The target is a bacterial RelE/ParE family toxin from a type II toxin-antitoxin system.

Target sequence: MSAVDHYAATAGPRVAAGFVDALEAALRHIGQHPRSGSPRFGQELDLPGLRCWGLKRYPYLAFYIEREDHIDLWRVLHSKQDIPAWLQGLAD

Starting nanobody, numbered sequentially along the chain: EVQLVESGGGVVQPGGSLRLSCAASGFTVSNQLLYWYRQAAGIERELIASIIDGGLTIYADSVKGRFTISRDNSENTMYLQMNSLRAEDTGLYYCVKLRRGIRYNSDNLHVWGQGTLVTVSS

Co-folded model of the target and the binder:
């Protein structure tokens, strides 16, 4: 059973289709307001420049780094995952 | 340069199967956010399948249970396996990549392939 099938069974039939819309809206927001994301994980984990922004209506965070002329999208992680482990390459 | 080239489209009877391929160049498909869109005549493009970080796959209700998105890192190719095809699945199918580097104030989030035509007719 794929993660999408499990997710749809718990949240209803349109929740899986809306995830990509929420992700892309978050990325547009980040591109317009790159300093609005939380620096908390970057500060706690000593990953300079790392920020995150929550997806609307989904328990996911988009992690990114602000660059001179663009943002670099690093990871999109579920808020209940071991985020420090995933960001440091310790969880797979 | 980043390119996506779709193949595998064709004419098939209802209930039949096709496998679409999306060959990638200029990047590796591993750890990328990749989509399949389709567009029927006179209709807006529909996002039908996606694969994102951690291998999470997401399907539109219209194809769920019938279509499977996958990728093969060794061939640098994404696939769409389409089973139990219906007349309403007829359309132009696009392979799409989400950019990981996003320029400030840009609405250009995607790289698109040229599309491959699928026709389901009796």
């Amino acid at each position: 059973m794929s993660a999408v099938d499990h997710y749809a069974a718990t949240a209803g039939p349109r929740v899986a289709a809306g995830f990509v819309d929420a992700l892309e809206a978050a990325l547009r927001h980040i591109g317009q307001h790159p300093r609005s994301g939380s620096p908390r994980f970057g500060q706690e984990l000593d990953l300079p420049g790392l920020r995150c922004w929550g997806l609307k209506r989904y328990p996911y965070l988009a992690f990114y780094i602000e660059r001179e002329d663009h943002i670099d999208l690093w990871r999109v992680l579920h808020s209940k995952q071991d985020i420090p482990a995933w960001l440091q390459g310790l969880a797979d | 340069e980043v390119q996506l080239v779709e193949s595998g489209g064709g004419v098939v009877q209802p209930g039949g199967s096709l496998r679409l391929s999306c060959a990638a160049s200029g990047f590796t498909v591993s750890n990328q956010l990749l989509y399949w869109y389709r567009q029927a005549a006179g209709i807006e493009r529909e996002l039908i399948a996606s694969i994102i970080d951690g291998g999470l796959t997401i399907y539109a209700d219209s194809v769920k249970g019938r279509f499977t998105i996958s990728r093969d890192n060794s061939e640098n190719t994404m696939y769409l396996q389409m089973n139990s095809l219906r007349a309403e699945d007829t359309g132009l199918y696009y392979c799409v990549k989400l950019r990981r580097g996003i320029r400030y104030n840009s609405d250009n989030l995607h790289v698109w392939g040229q599309g491959t035509l699928v026709t389901v007719s009796s």

All structures and effects on binding described here are computational predictions, not measurements.

## Round 1: Position 52

The binder receives tyrosine in place of Ile52, a CDR2 residue resting against target Phe19. The predicted affinity roughly equals that of the starting design, which remains the running best. Tyr52 finds no steady partner, suggesting that this Phe19 contact is dispensable.

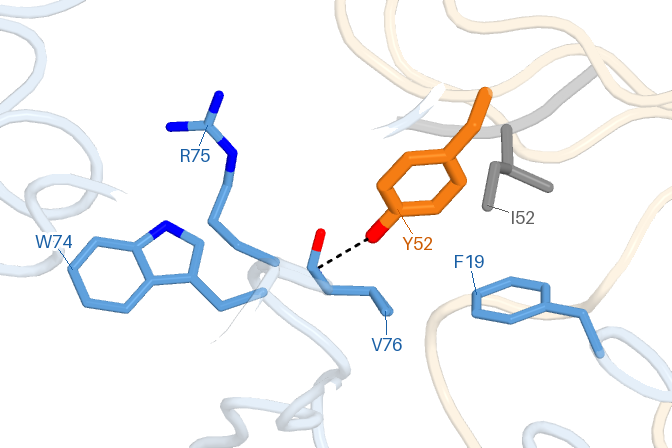
Tyrosine (orange) in place of Ile52 (gray), with target Phe19, Trp74, Arg75 and Val76 (blue). Dashes in these pictures mark polar contacts in a single prediction; the discussion ignores those that don't recur across predictions.

## Round 2: Position 107

Proline in place of Asp107 alters a CDR3 residue that forms a salt bridge with target Arg28. The variant is predicted to underperform the running best. The bridge disappears and binder Tyr104 rearranges its contacts, so both lost charge and a stiffer loop may contribute.

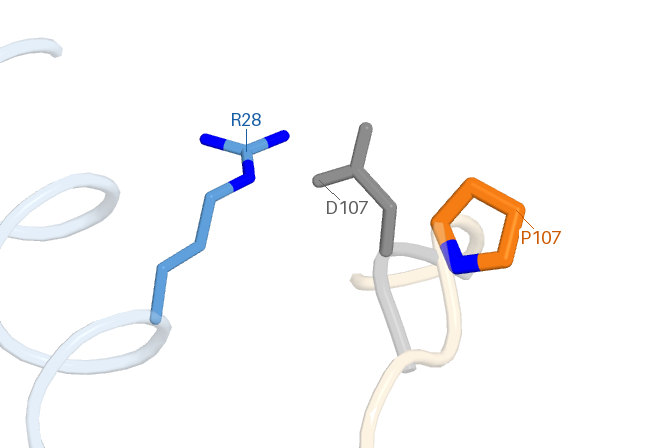
Proline in place of Asp107, with target Arg28.

## Round 3: Position 58

The mutation is leucine in place of Ile58, which touches target Val4, Ala16 and Phe19 from CDR2. With this change, affinity is expected to stay about level, and isoleucine is retained. Leu58 trades Val4 for Ala9, apparently covering this hydrophobic patch equally well.

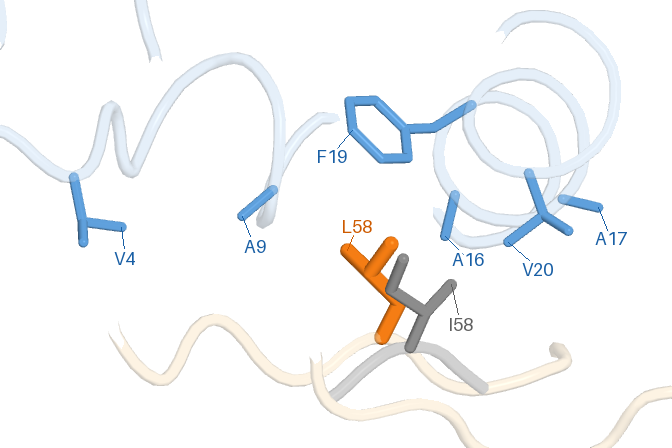
Leucine in place of Ile58, with target Val4, Ala9, Ala16 and Phe19.

## Round 4: Position 109

Glycine in place of Leu109 removes a CDR3 side chain lying against target Glu24 and Arg28. Compared with the running best, the variant shows a large predicted loss of affinity. It cannot be placed reliably on the target, perhaps because leucine both covers the nonpolar stems of those residues and steadies the loop.

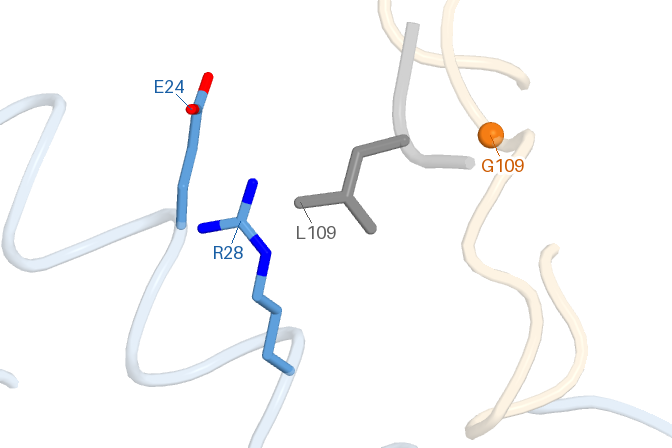
Glycine in place of Leu109, overlaid on the earlier pose, with target Glu24 and Arg28.

## Round 5: Position 101

Tyrosine in place of Gly101 adds a ring where CDR3 only grazes target His70, Ile71 and Asp72. Owing to this mutation, the modelled complex strengthens, and Tyr101 joins the running best. The tyrosine lies against His70 and hydrogen-bonds to it, probably engaging surface that glycine leaves unused.

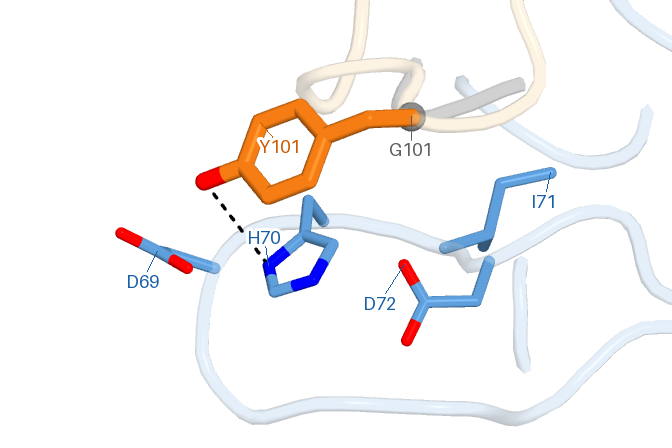
Tyrosine in place of Gly101, with target His70, Ile71 and Asp72.

## Round 6: Positions 56 and 104

This round pairs valine in place of Leu56, a CDR2 neighbor of target Tyr60, with histidine in place of Tyr104. That CDR3 tyrosine nestles among target Gly31, Pro34 and Glu68 through Ile71, hydrogen-bonding to the Arg67 and His70 backbones. The pair's predicted affinity trails that of the running best.

Val56 touches target Val4, while His104 makes only a hydrogen bond to the Gly31 backbone. Lost tyrosine packing is a plausible cause, though the two effects cannot be separated.

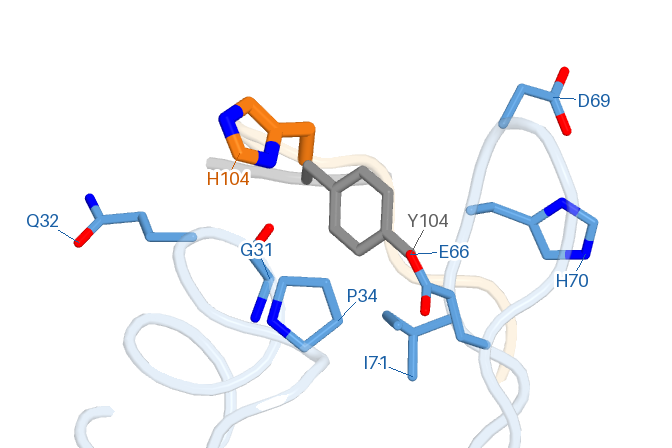
Histidine in place of Tyr104, with target Gly31, Pro34, His70 and Ile71.

## Round 7: Positions 100 and 104

Serine in place of Arg100 accompanies leucine in place of Tyr104, the ring beside target Gly31 and His70. Arg100, in CDR3, contacts target Leu73 and hydrogen-bonds to the backbone there and at Trp74. In predicted standing the variant about matches the running best, and it is not kept.

Ser100 preserves the main-chain bond to Leu73, which needs no long side chain. Leu104 retains part of the packing but loses tyrosine's hydrogen bonds. The mutations may be individually neutral or may offset each other.

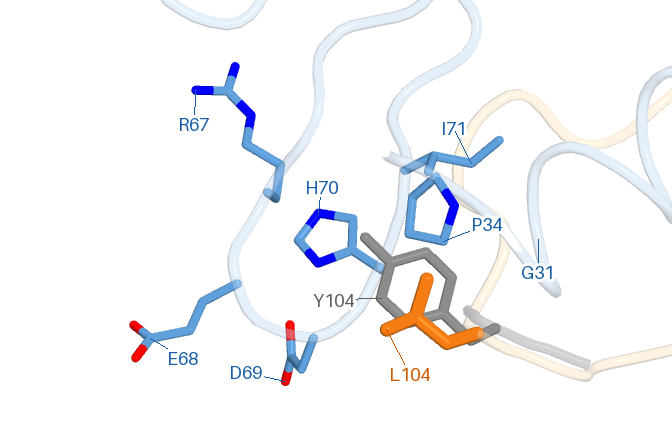
Leucine in place of Tyr104, with target Gly31, Pro34, Asp69 and His70.

## Round 8: Position 53

Tryptophan in place of Asp53 changes a CDR2 residue that touches target Arg75 and hydrogen-bonds to the Val76 backbone. Given this mutation, affinity is expected to hold roughly steady, and aspartate stays. Trp53 meets target Leu23 and Val76, while binder Arg100 and Tyr101 lose hydrogen bonds but gain contacts with target Asp72. Gains and losses plausibly cancel.

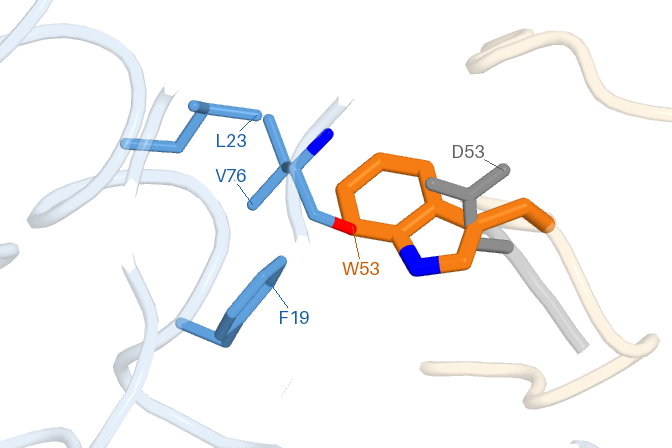
Tryptophan in place of Asp53, with the old binder overlaid on the new pose beside target Phe19, Leu23 and Val76.

## Round 9: Positions 100 and 103

The binder takes proline in place of Arg100, which bonds to target Leu73 and Trp74, and aspartate in place of Arg103, which forms a salt bridge with target Asp69. Relative to the running best, it shows a predicted loss of affinity.

Pro100 keeps a main-chain bond to Leu73, but the salt bridge is gone and the binder shifts. Repulsion from Asp69 or proline's rigidity could be responsible.

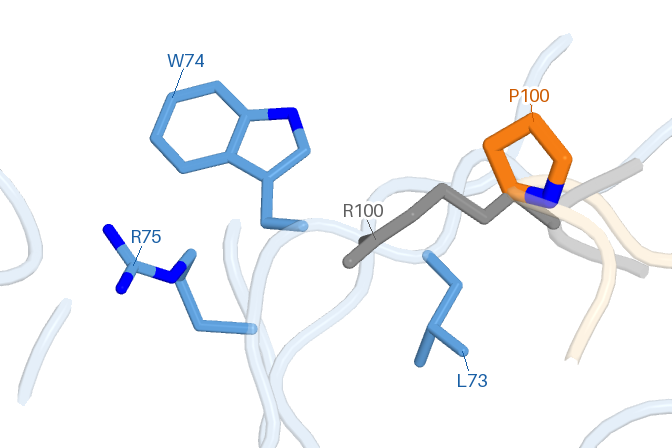
Proline in place of Arg100, with target Leu73, Trp74 and Arg75.

## Round 10: Positions 58 and 104

Leucine in place of Ile58, next to target Phe19, is combined with leucine in place of Tyr104, which bonds to target Arg67 and His70. As a result, the modelled complex weakens.

Leu58 still touches Phe19, whereas Leu104 lacks those bonds. Because Leu58 alone is neutral in round 3, position 104 is the likelier cause, and Ser100 may mask that cost in round 7.

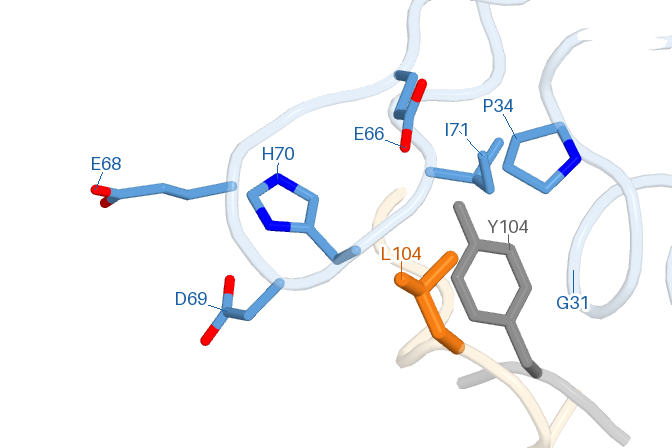
Leucine in place of Tyr104, with target Gly31, Asp69, His70 and Ile71.

## Round 11: Positions 101 and 109

This variant carries glycine in place of Tyr101, the partner of target His70, and proline in place of Leu109, which covers target Glu24 and Arg28. Its predicted affinity falls far below that of the running best. No reliable binding arrangement emerges. Rounds 4 and 5 suggest that both removed side chains matter, although their shares here are unknown.

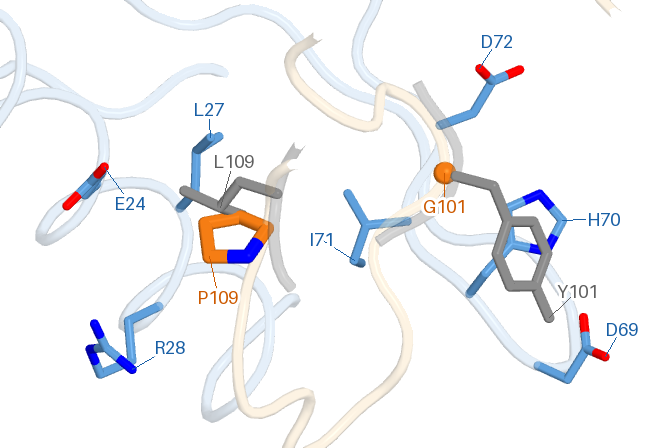
Glycine in place of Tyr101 and proline in place of Leu109, with target Glu24, Arg28 and His70.

## Round 12: Positions 58 and 104

Leucine in place of Ile58, beside target Phe19, now comes with threonine in place of Tyr104, which spans target Gly31 and His70. The combination is predicted to underperform the running best. Leu58 holds its contact, but Thr104 has no lasting partner and the binder moves. Threonine is probably too short to bridge the site.

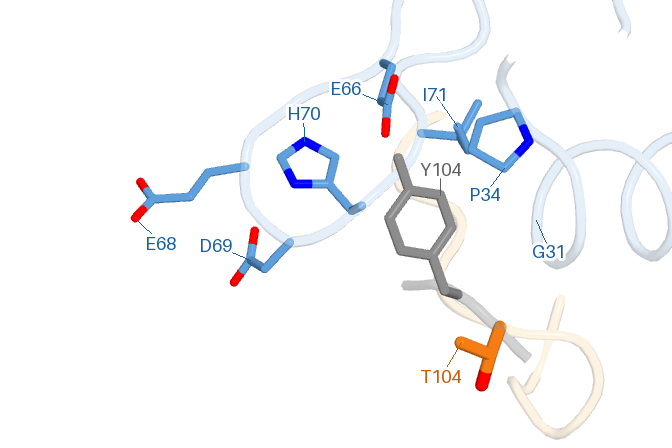
Threonine in place of Tyr104, with target Gly31, Pro34, Asp69 and His70.

## Round 13: Position 110

Tyrosine in place of His110 enlarges a CDR3 residue that touches and hydrogen-bonds to target Glu24. With this mutation, affinity is expected to increase, and Tyr110 is carried forward.

Tyrosine makes the same kinds of contact, while others lapse, including the bridge from binder Asp107 to target Arg28. The contacts do not explain the gain.

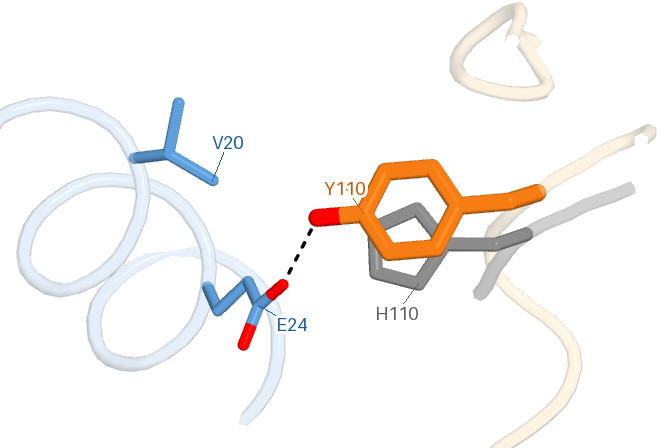
Tyrosine in place of His110, with target Val20 and Glu24.

## Round 14: Positions 33 and 100

The mutations are valine in place of Leu33, which touches target Val76 from CDR1, and tryptophan in place of Arg100, which bonds to the target backbone at Leu73 and Trp74. Compared with the running best, the binder shows a large predicted loss of affinity.

Val33 still reaches Val76. Trp100 spreads over target Leu73 through Arg75 but lacks the Trp74 bond, and binder Tyr104 loses its bond to target His70. The bulky ring may disturb CDR3, though valine could also contribute.

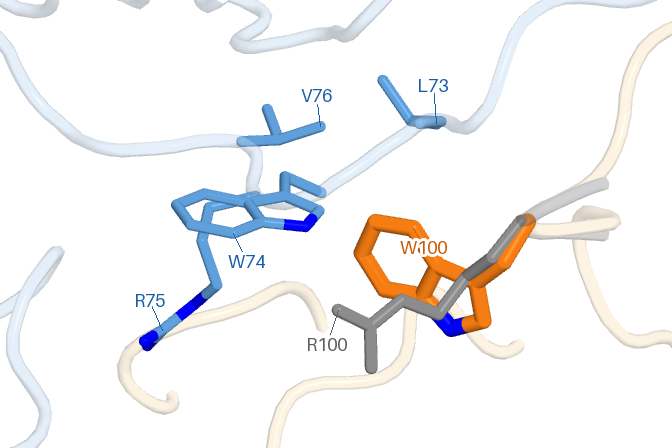
Tryptophan in place of Arg100, with target Leu73, Trp74 and Arg75.

## Round 15: Positions 54 and 104

Methionine in place of Gly54, which skims target Gln81 and Trp86 from CDR2, joins tryptophan in place of Tyr104, the partner of the target's Arg67 and His70 backbones. Owing to the pair, the modelled complex weakens greatly.

Met54 presses against Gln81 and Trp86, and Trp104 bonds to target Glu68 and Asp69 instead. Binder Asp53 loses its hold on target Val76 and Leu77, suggesting that added bulk at either site displaces useful interactions.

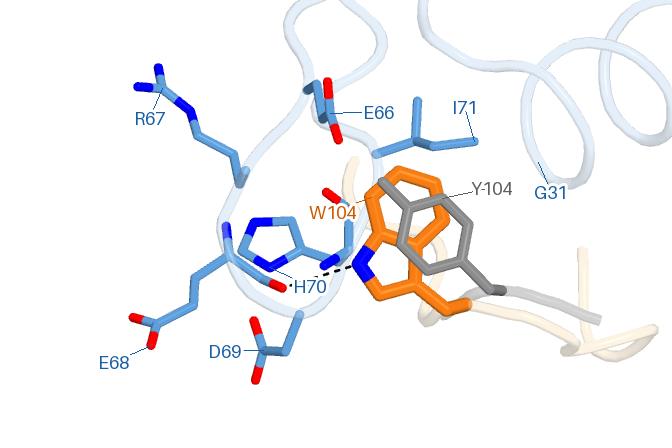
Tryptophan in place of Tyr104, with target Gly31, Glu68, Asp69 and His70.

## Round 16: Positions 52 and 100

Leucine in place of Ile52, which contacts target Phe19 and Tyr60, is paired with threonine in place of Arg100, bonded to target Leu73 and Trp74. The predicted affinity exceeds that of the running best, and both mutations are kept.

Leu52 has the same partners as isoleucine. Thr100 gives up the Trp74 bond but keeps the main-chain bond to Leu73 and rests against that residue. A compact, beta-branched residue may suit this strand pairing, but neither mutation is tested alone.

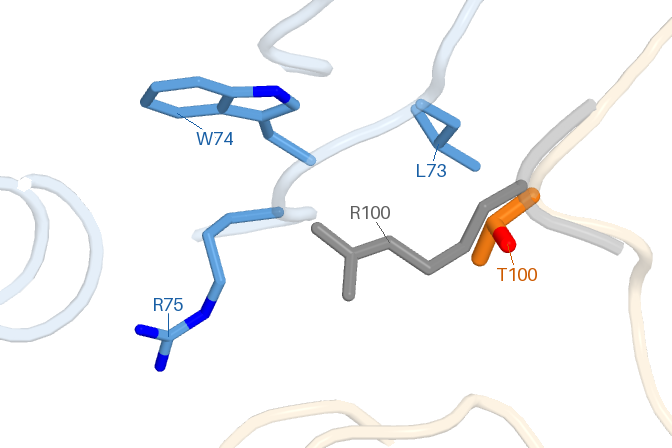
Threonine in place of Arg100, with target Leu73, Trp74 and Arg75.

## Round 17: Position 54

Aspartate in place of Gly54 adds charge where the binder just brushes target Trp86. The variant is predicted to about match the running best, so glycine remains. Asp54 leans on Trp86 and hydrogen-bonds to target Tyr60 and Gln81, gains perhaps offset by the cost of stripping water from its carboxylate.

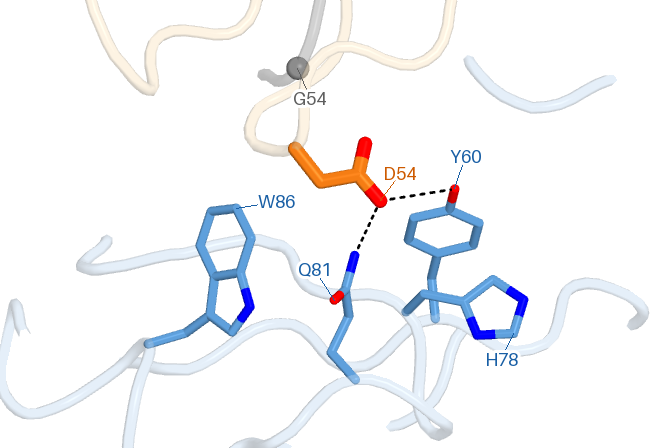
Aspartate in place of Gly54, with target Tyr60, Gln81 and Trp86.

## Round 18: Position 100

The binder receives leucine in place of Thr100, which sits against target Leu73 and pairs with its backbone. With this mutation, affinity is expected to drop sharply. Leu100 keeps the backbone bond but loses the packing. Taken with the earlier variants, this suggests that the position accepts polar side chains more readily than bulky hydrophobic ones.

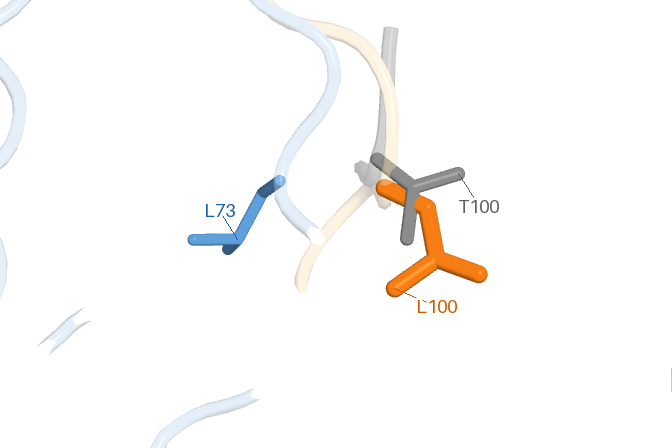
Leucine in place of Thr100, with target Leu73.

## Round 19: Position 50

Arginine in place of Ser50 lengthens a CDR2 residue in marginal contact with target Val20. Relative to the running best, the variant shows a large predicted loss of affinity. Its placement becomes uncertain, possibly because a long, charged side chain cannot fit against this hydrophobic helix face.

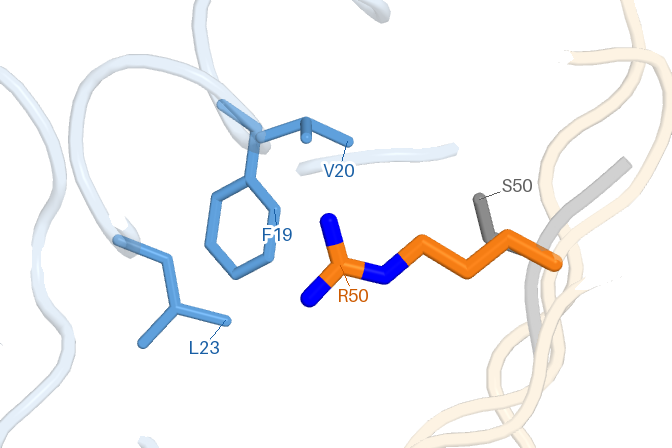
Arginine in place of Ser50, with target Phe19, Val20 and Leu23.

## Overall best design

The round 16 design is the overall best, carrying Leu52, Thr100, Tyr101 and Tyr110. It is predicted to bind far better than the starting nanobody, with a confidently modelled interface.

Final sequence: EVQLVESGGGVVQPGGSLRLSCAASGFTVSNQLLYWYRQAAGIERELIASILDGGLTIYADSVKGRFTISRDNSENTMYLQMNSLRAEDTGLYYCVKLRTYIRYNSDNLYVWGQGTLVTVSS

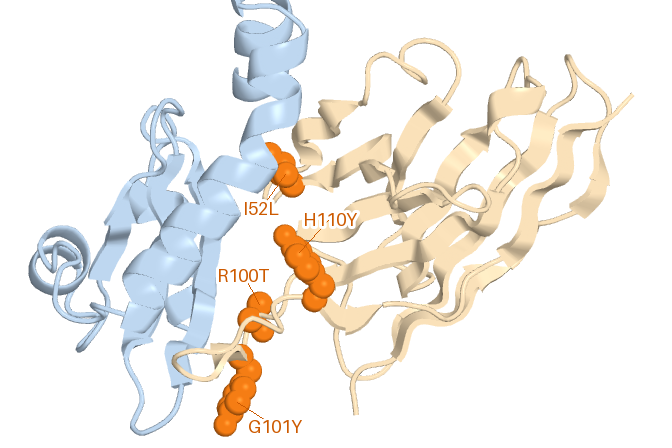
The final complex, with the target pale blue, the binder pale orange and side chains that differ from the start as orange spheres.

## What the target wants from a binder

The predictions favor a CDR3 that pairs backbone to backbone with target Ile71 and Leu73, through binder positions 102 and 100. They prefer threonine to leucine at 100, and tyrosine at both 101 and 104, where a ring can pack and a hydroxyl can hydrogen-bond around target His70. Binder Arg103 complements target Asp69, though its contribution is not isolated.

Along the target helix, they favor binder Leu109 and Tyr110 against target Glu24, with aliphatic residues at binder 52 and 58 covering target Phe19. Those CDR2 positions tolerate some variation.

The predictions disfavor arginine at binder position 50, bulky hydrophobic residues at 100, proline at 107 and loss of Leu109. Replacing Tyr104, always tested alongside another mutation, never improves predicted binding, even when the new residue adds contacts.